# Interface swaps in a nanobody against a Parcubacteria DUF6922 protein

The target is a DUF6922 domain-containing protein from the Parcubacteria group.

Target sequence: MAMSKHLKATPSRKIPKELAPLFWSYRTDDLDIEKDRRVITEQTINYGTWAQWQWLARTYGKKMVRDTLSQTPKTAIRPGALTLASLIFDIQ

Starting nanobody, numbered sequentially along the chain: QVQLVESGGGLVQAGDSLRLSCAASGRTDSIAIMAWFRQAPGKEREFVAAINRFVDYTYYADSVRGRFTISKDNAKNTVNLRMNSLKSEDTAIYYCAASVHPDIDGLRDESSWNYWGQGTQVTVSS

A model of the two together, with the target as the first chain:
Amino acid sequence: MAMSKHLKATPSRKIPKELAPLFWSYRTDDLDIEKDRRVITEQTINYGTWAQWQWLARTYGKKMVRDTLSQTPKTAIRPGALTLASLIFDIQ
Amino acid sequence: QVQLVESGGGLVQAGDSLRLSCAASGRTDSIAIMAWFRQAPGKEREFVAAINRFVDYTYYADSVRGRFTISKDNAKNTVNLRMNSLKSEDTAIYYCAASVHPDIDGLRDESSWNYWGQGTQVTVSS
Repeated sequence: MAMSKHLKATPSRKIPKELAPLFWSYRTDDLDIEKDRRVITEQTINYGTWAQWQWLARTYGKKMVRDTLSQTPKTAIRPGALTLASLIFDIQ
Repeated sequence: QVQLVESGGGLVQAGDSLRLSCAASGRTDSIAIMAWFRQAPGKEREFVAAINRFVDYTYYADSVRGRFTISKDNAKNTVNLRMNSLKSEDTAIYYCAASVHPDIDGLRDESSWNYWGQGTQVTVSS
């Protein structure tokens, strides 16, 4: 059953201010947690602190982070970061 | 917001073993990796070993590989360095360091480490 066209647009979810430094090459006010999941996940895994990785896991859940990284080219993620993320998020 | 305190230093003979300990306090849930550095008289501080908090990954400088063992006790927020087959060249002040980043490209770079202890002296006599 399609969700009806009478649903109102949900307000976009903005990234927390504490994550803004990860996205200096973006207009952070334009980033949406749902629409920009790939960019947010990639930047956080590549450059984030452990606290920011924890935020990523709470926001998307381990399964969605794993799925996003699995669809990401290996060359887009620093090798050491990818190795650790594979263990933490069960990426095969 | 994290404090690191080293212990276990002392005077030993070449060939002896010694165990260093580093206790972390404060916001320790933010710590991802802990390390040991050392500084011999008149030399730059150098990387010795590091251990990841979340996986069993350890890292060693070539000069200590096979002789030193880094280990962790996450429940006590401590990291230990067991130093075997000590040589006079191991004489140094040993520093504990910690990083909030899960992965560090420049383990040997002091700027990669957010917190530092005050150091403990290890002296190895012939």

All structures and binding changes described here are computational predictions, not experimental observations.

## P102Y/D103Y

The P102Y/D103Y mutant scores far below the starting design in predicted binding and cannot be placed reliably on the target. In the starting nanobody's CDR3, Pro102 rests against target Thr49, Trp50 and Trp53. Its neighbor Asp103 forms a salt bridge with target Arg78, hydrogen-bonds to the Ala81 backbone and contacts Gly80, Ala81 and Leu84. The tyrosines remove the charge and add bulk that may not fit. The starting design remains the incumbent, the best so far.

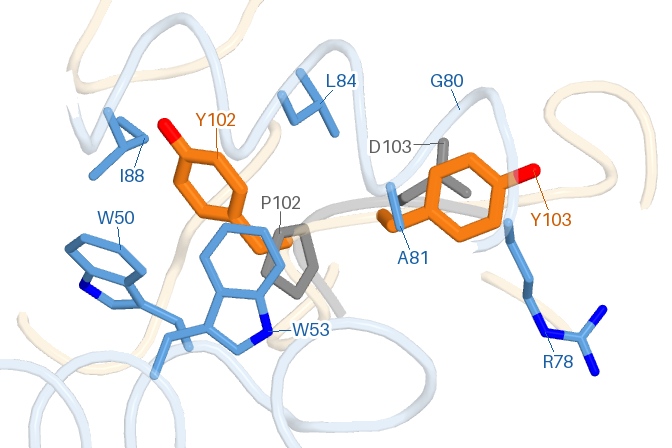
P102Y/D103Y near target Trp50, Trp53 and Arg78, with old side chains in gray, new ones in orange and target residues in blue. Throughout, dashed lines are the polar contacts of just the one model drawn; the text follows the consensus of the predictions, so the two can differ.

## D29S

D29S is predicted to be tolerated, with essentially no change in binding. Either residue at this CDR1 position only grazes target Trp50 and Gln54, so the charge appears dispensable. The swap is not kept.

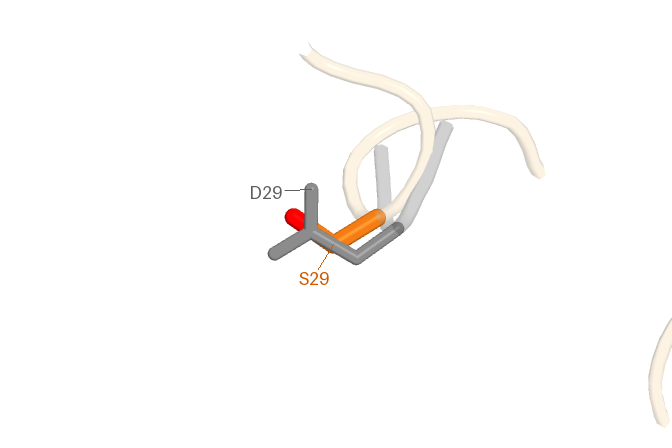
D29S, with no target residue near enough to appear.

## D29N/Y57W/H101S/D105I

Computed binding drops sharply with D29N/Y57W/H101S/D105I, and no dependable pose emerges. Besides the peripheral Asp29, the swaps replace three of the incumbent's contact residues. Tyr57 in CDR2 lies against target Thr83, Leu84 and Leu87. In CDR3, His101 contacts target Thr49 and hydrogen-bonds to the Gly48 backbone, while Asp105 pairs with target Arg78. Isoleucine cannot form that salt bridge, but the loss cannot be traced to one swap.

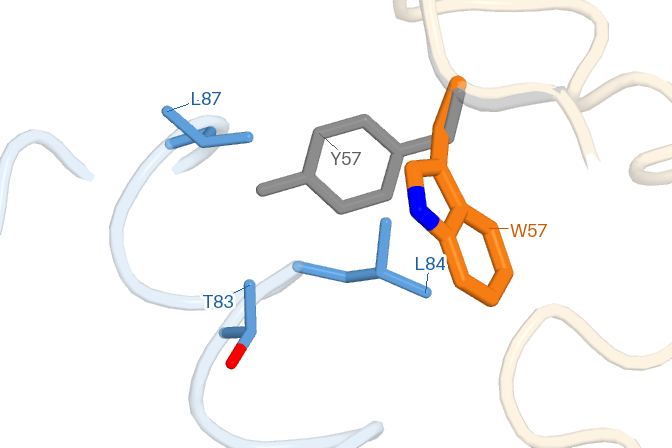
Y57W, overlaid on the earlier design's pose, beside target Thr83, Leu84 and Leu87.

## D29G/F54W/Y57F/D103E

D29G/F54W/Y57F/D103E is predicted to be severely damaging, and its placement is uncertain. The swaps enlarge CDR2's Phe54, which meets target Trp50, remove the Tyr57 hydroxyl and lengthen the acid that pairs with target Arg78. Preserving aromatic rings and charge is not enough here, perhaps because the fit also depends on size.

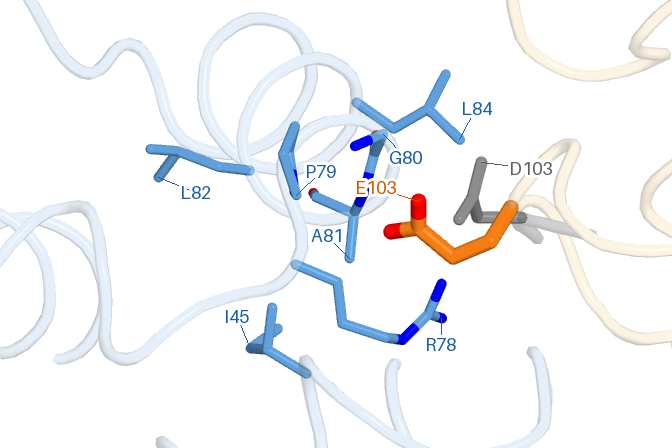
D103E, overlaid on the earlier design's pose, near target Arg78, Gly80 and Ala81.

## I33M/P102V

With I33M/P102V, the modelled interaction becomes much weaker and has no well-defined pose. Ile33 in CDR1 makes no persistent target contact, whereas Pro102 meets both target Trp50 and Trp53. Valine is similar in size to proline but does not restrain the backbone with a ring, so position 102 is the likelier cause.

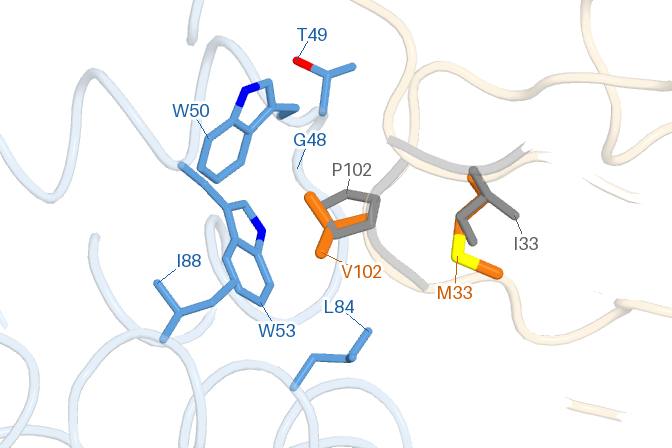
I33M/P102V, with target Thr49, Trp50 and Trp53.

## N52F/I104V

N52F/I104V is predicted to strengthen binding greatly and becomes the incumbent. In CDR2, Asn52 only brushes target Leu84, whereas Phe52 sets a nonpolar ring against it. In CDR3, Ile104 has no lasting contact, but the smaller Val104 settles against target Gly80, Thr83 and Leu84 and forms a main-chain hydrogen bond with Gly80. Binder Val55 also reaches target Ile88, while Asp103 loses its packing against target Ala81. Better coverage of this largely hydrophobic helix probably explains the gain, although the two swaps' contributions cannot be separated.

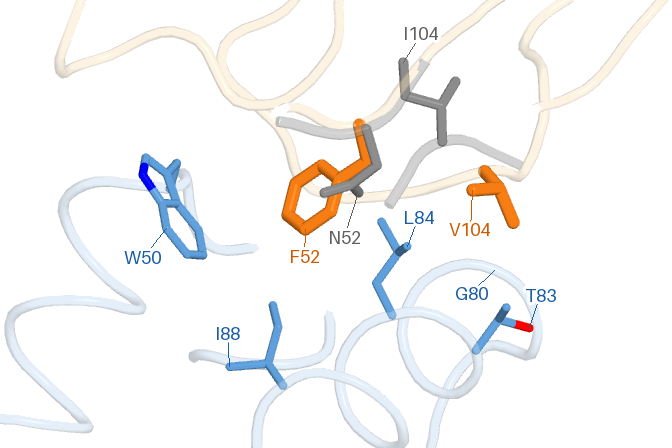
N52F/I104V near target Gly80, Thr83 and Leu84, with the old binder overlaid on the new pose.

## D29G

D29G lowers computed binding relative to the new incumbent and is dropped. Asp29 skims target Trp50, and glycine adds only a faint contact with Gln54. These contacts do not explain the decline, though glycine may loosen CDR1.

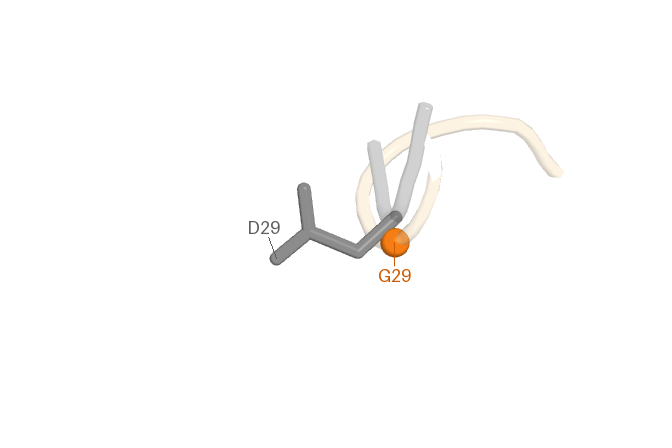
D29G, with no target residue close enough to be shown.

## I31V

I31V scores level with the incumbent in predicted binding and is not adopted. Both residues sit in CDR1 at the fringe of target Trp50, where one methyl group seems to matter little.

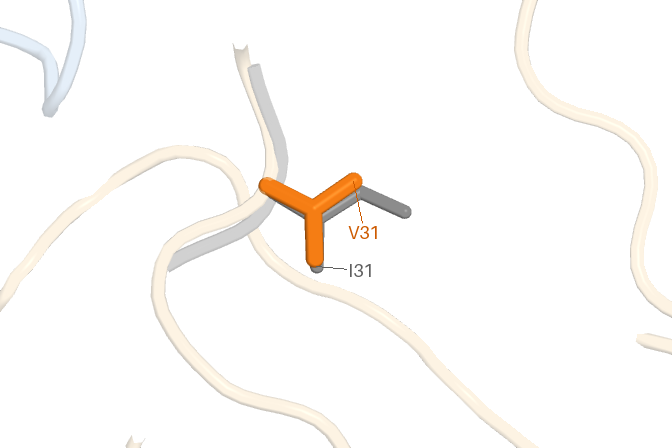
I31V, with no target residue within drawing distance.

## D29V

D29V is predicted to weaken binding. Valine makes only glancing contact with target Trp50 and Gln54, so again the contacts offer no explanation. Together with the serine and glycine results, this suggests that binder position 29 suits a small polar side chain.

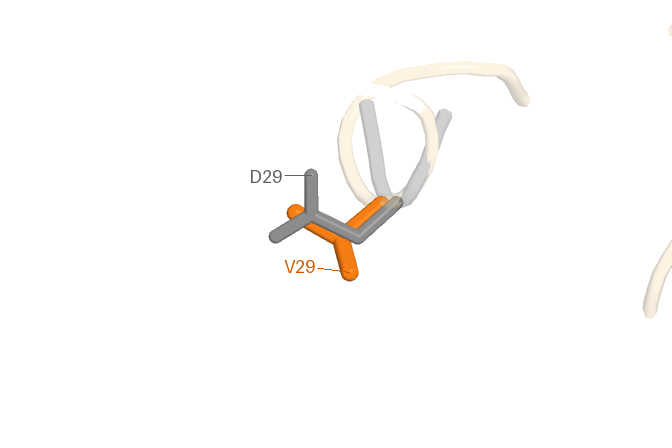
D29V, with no target residue near enough to appear.

## S30T/P102Y/D103N/D105L

S30T/P102Y/D103N/D105L scores far below the incumbent in computed binding, with no trustworthy pose. Ser30 is marginal to the interface, but the other swaps replace the proline against target Trp50 and Trp53 and neutralize both acids paired with target Arg78. Leucine also lacks the polar side chain of Asp105, which in the incumbent hydrogen-bonds to the target's Gly80 backbone. Any of these CDR3 swaps could be responsible.

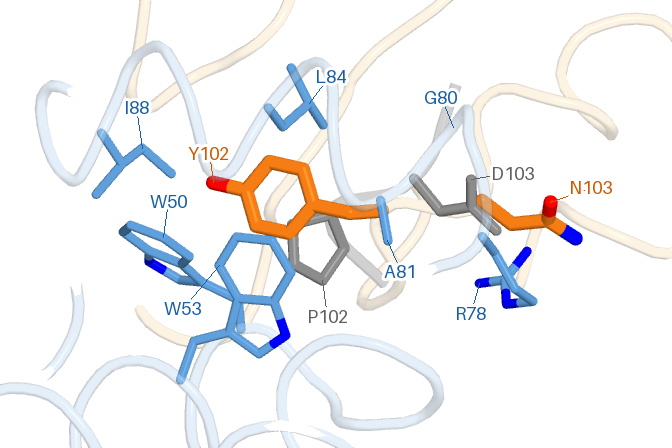
P102Y/D103N, overlaid on the earlier design's pose, near target Trp50, Trp53 and Arg78.

## D29S/R53L/V100I/H101Y

D29S/R53L/V100I/H101Y is predicted to be advantageous, and all four swaps pass into the incumbent. Like valine, Ile100 contacts target Thr49 and makes a backbone hydrogen bond with Trp50. Tyr101 gives up histidine's hydrogen bond to target Gly48 and instead lies across Gly48 and Thr49. Ser29 stays peripheral, and neither arginine nor leucine at CDR2 position 53 engages the target steadily. The larger side chains at 100 and 101 may cover this target loop better, but neither is tested alone.

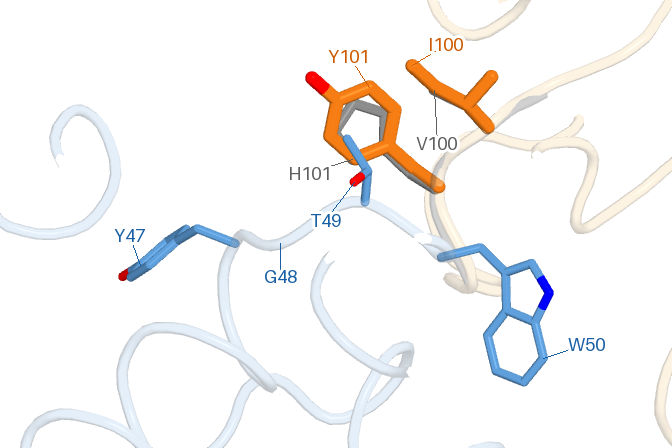
V100I/H101Y beside target Tyr47, Gly48, Thr49 and Trp50.

## I33A

Computed binding goes up with I33A, which joins the incumbent. Neither side chain has a stable target contact, and binder Asp105 even loses its salt bridge to target Arg78, so the contacts do not account for the gain. A smaller residue at 33 may let the nanobody's loops settle more favorably.

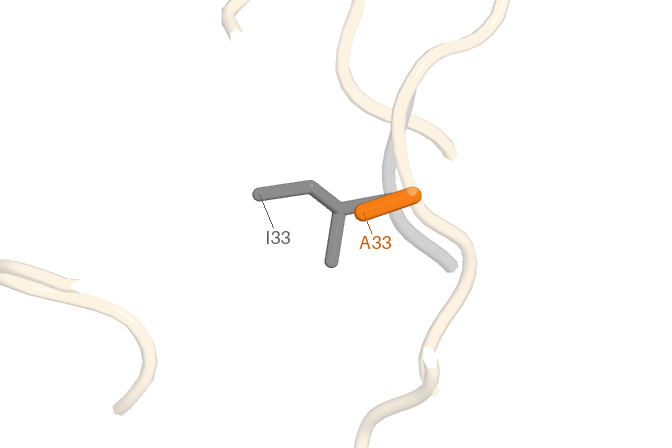
I33A, with no target residue close enough to be shown.

## S30N/I31K/I100M/P102G

The modelled interaction gets much weaker with S30N/I31K/I100M/P102G. Asn30 and Lys31 remain at the edge of the interface, and Met100 keeps isoleucine's contacts. The clearest change is at 102, where glycine loses proline's close fit against target Thr49, Trp50 and Trp53 and only grazes the surrounding surface. Lost packing and added flexibility are plausible causes.

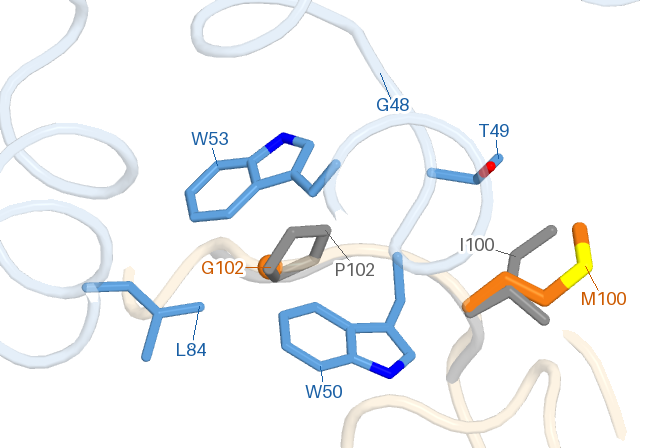
I100M/P102G near target Thr49, Trp50 and Trp53.

## I31Y/I100P/P102L/D103E

I31Y/I100P/P102L/D103E is predicted to weaken binding substantially, although most contacts survive. Tyr31 stays marginal, Pro100 retains the contacts with target Thr49 and Trp50, and Glu103 keeps the Arg78 salt bridge while adding a hydrogen bond to the target's Ala81 backbone. Leu102 still meets both target tryptophans but trades Thr49 for Leu84. Binder Tyr57 gains contact with target Leu84, and Asp105 no longer rests against Gly80. Removing one proline and inserting another may strain CDR3 in ways the contacts do not show.

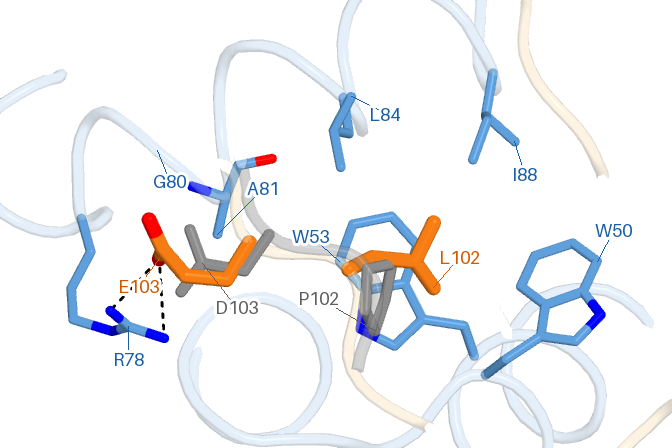
P102L/D103E near target Trp50, Trp53, Arg78 and Leu84.

## S29K/D103I

Computed binding goes down with S29K/D103I. Lys29 is as peripheral as serine. Ile103 contacts target Gly80 and Ala81 but cannot pair with Arg78, and binder Asp105 loses its packing against Gly80. The incumbent relies on Asp103 for its salt bridge to Arg78, so losing that acid is the likelier cause.

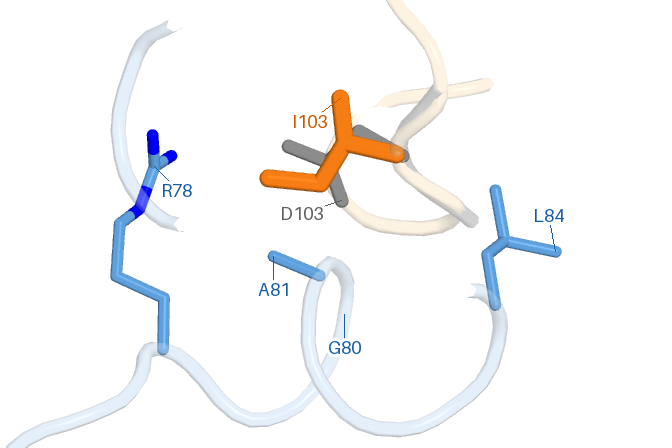
D103I beside target Arg78, Gly80 and Ala81.

## F52L/I100V/D103N/V104I

F52L/I100V/D103N/V104I scores below the incumbent in predicted binding. Leu52 still meets target Leu84, and Val100 preserves isoleucine's contacts. Asn103 loses the salt bridge and only brushes target Arg78, although binder Asp105 takes over that pairing. Ile104 contacts target Gly80, Thr83 and Leu84 without valine's backbone hydrogen bond, suggesting that the extra bulk holds the main chain away from the helix.

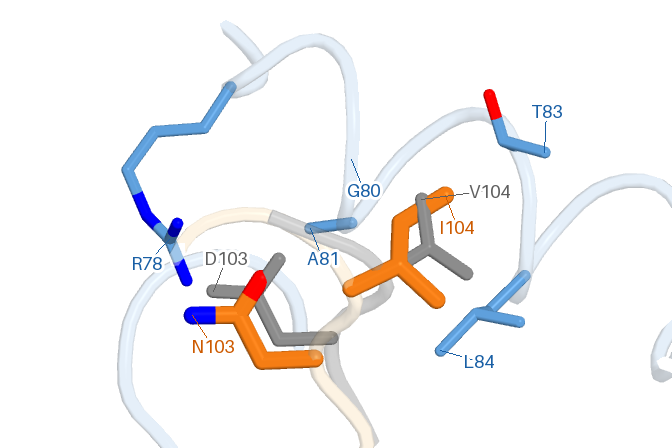
D103N/V104I near target Arg78, Gly80, Thr83 and Leu84.

## S30I/V104Y

S30I/V104Y is predicted to be damaging. Ile30 only skims target Trp50 and Ala51. Tyr104 stays against target Gly80 but loses the backbone hydrogen bond and the contacts with Thr83 and Leu84. Binder Asp105 regains its salt bridge with target Arg78 while losing its packing against Gly80. The ring is probably too large for the space valine occupies.

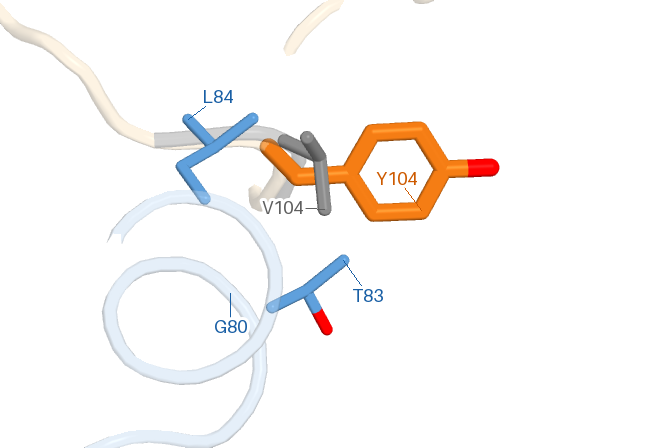
V104Y beside target Gly80, Thr83 and Leu84.

## P102K

P102K alone sharply reduces computed binding. Lysine reaches target Trp50, Trp53 and Leu84 but loses Thr49. Nearby, binder Tyr101 and Asp105 lose their packing against target Gly48 and Gly80, respectively. This isolated swap fits the large predicted losses in every mutant lacking Pro102, and suggests that proline both fills a nonpolar site and holds its neighbors in place.

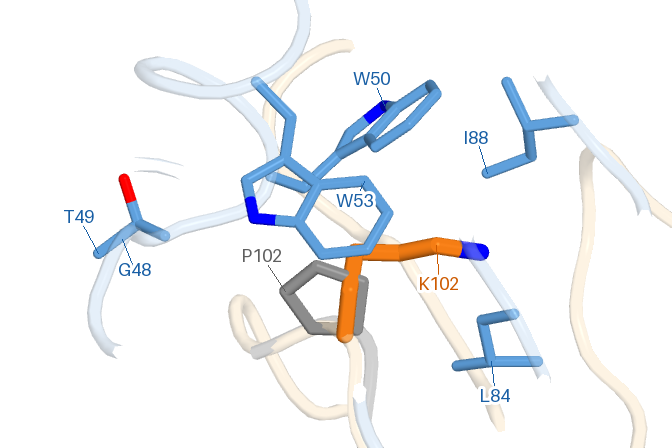
P102K near target Thr49, Trp50, Trp53 and Leu84.

## F54Y/D103T/V104I/D105R

With F54Y/D103T/V104I/D105R, the modelled interaction is far weaker and the pose is unresolved. The swaps add a hydroxyl to the ring facing target Trp50, enlarge Val104 and remove both acids near target Arg78. Arg105 may also repel that arginine, but the individual effects are unknown.

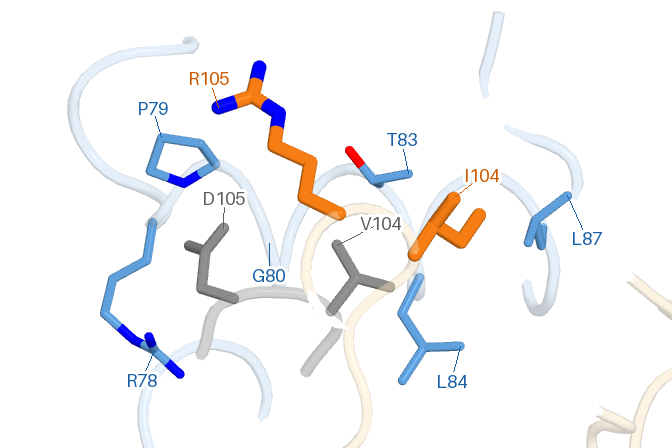
V104I/D105R near target Arg78, Gly80, Thr83 and Leu84.

## The final design

The best design carries D29S/I33A/N52F/R53L/V100I/H101Y/I104V. It scores far above the starting nanobody in predicted binding, and its interface is modelled with confidence.

Final sequence: QVQLVESGGGLVQAGDSLRLSCAASGRTSSIAAMAWFRQAPGKEREFVAAIFLFVDYTYYADSVRGRFTISKDNAKNTVNLRMNSLKSEDTAIYYCAASIYPDVDGLRDESSWNYWGQGTQVTVSS

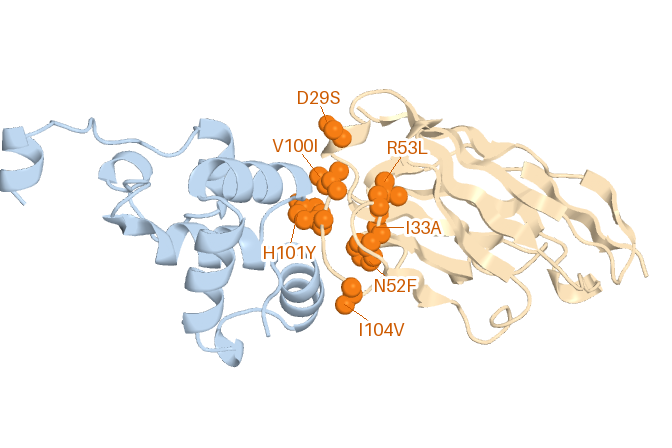
The final complex, with the target in pale blue, the binder in pale orange and side chains that differ from the start as orange spheres.

## What the predictions favor

Around target Gly48, Thr49, Trp50 and Trp53, the predictions favor keeping Pro102, supported by Ile100 with its backbone hydrogen bond and by an aromatic Tyr101. Binder Ala32 and Phe54 add nonpolar contact with target Trp50.

Along the target's Gly80 to Ile88 helix, they favor hydrophobic side chains of matching size: Phe52 against Leu84, Val55 against Leu87 and Ile88, and a compact Val104 whose backbone can bond to Gly80. Beside target Arg78 they favor a short acid at binder position 103, although that position is never varied alone. Binder Asp105 hydrogen-bonds to the target's Gly80 backbone, and its own salt bridge appears dispensable.

Away from the main contacts, the predictions favor alanine over isoleucine at binder position 33, and serine or aspartate over glycine or valine at 29. They argue against enlarging Val104, against removing the negative charge facing target Arg78 and, most strongly, against replacing Pro102.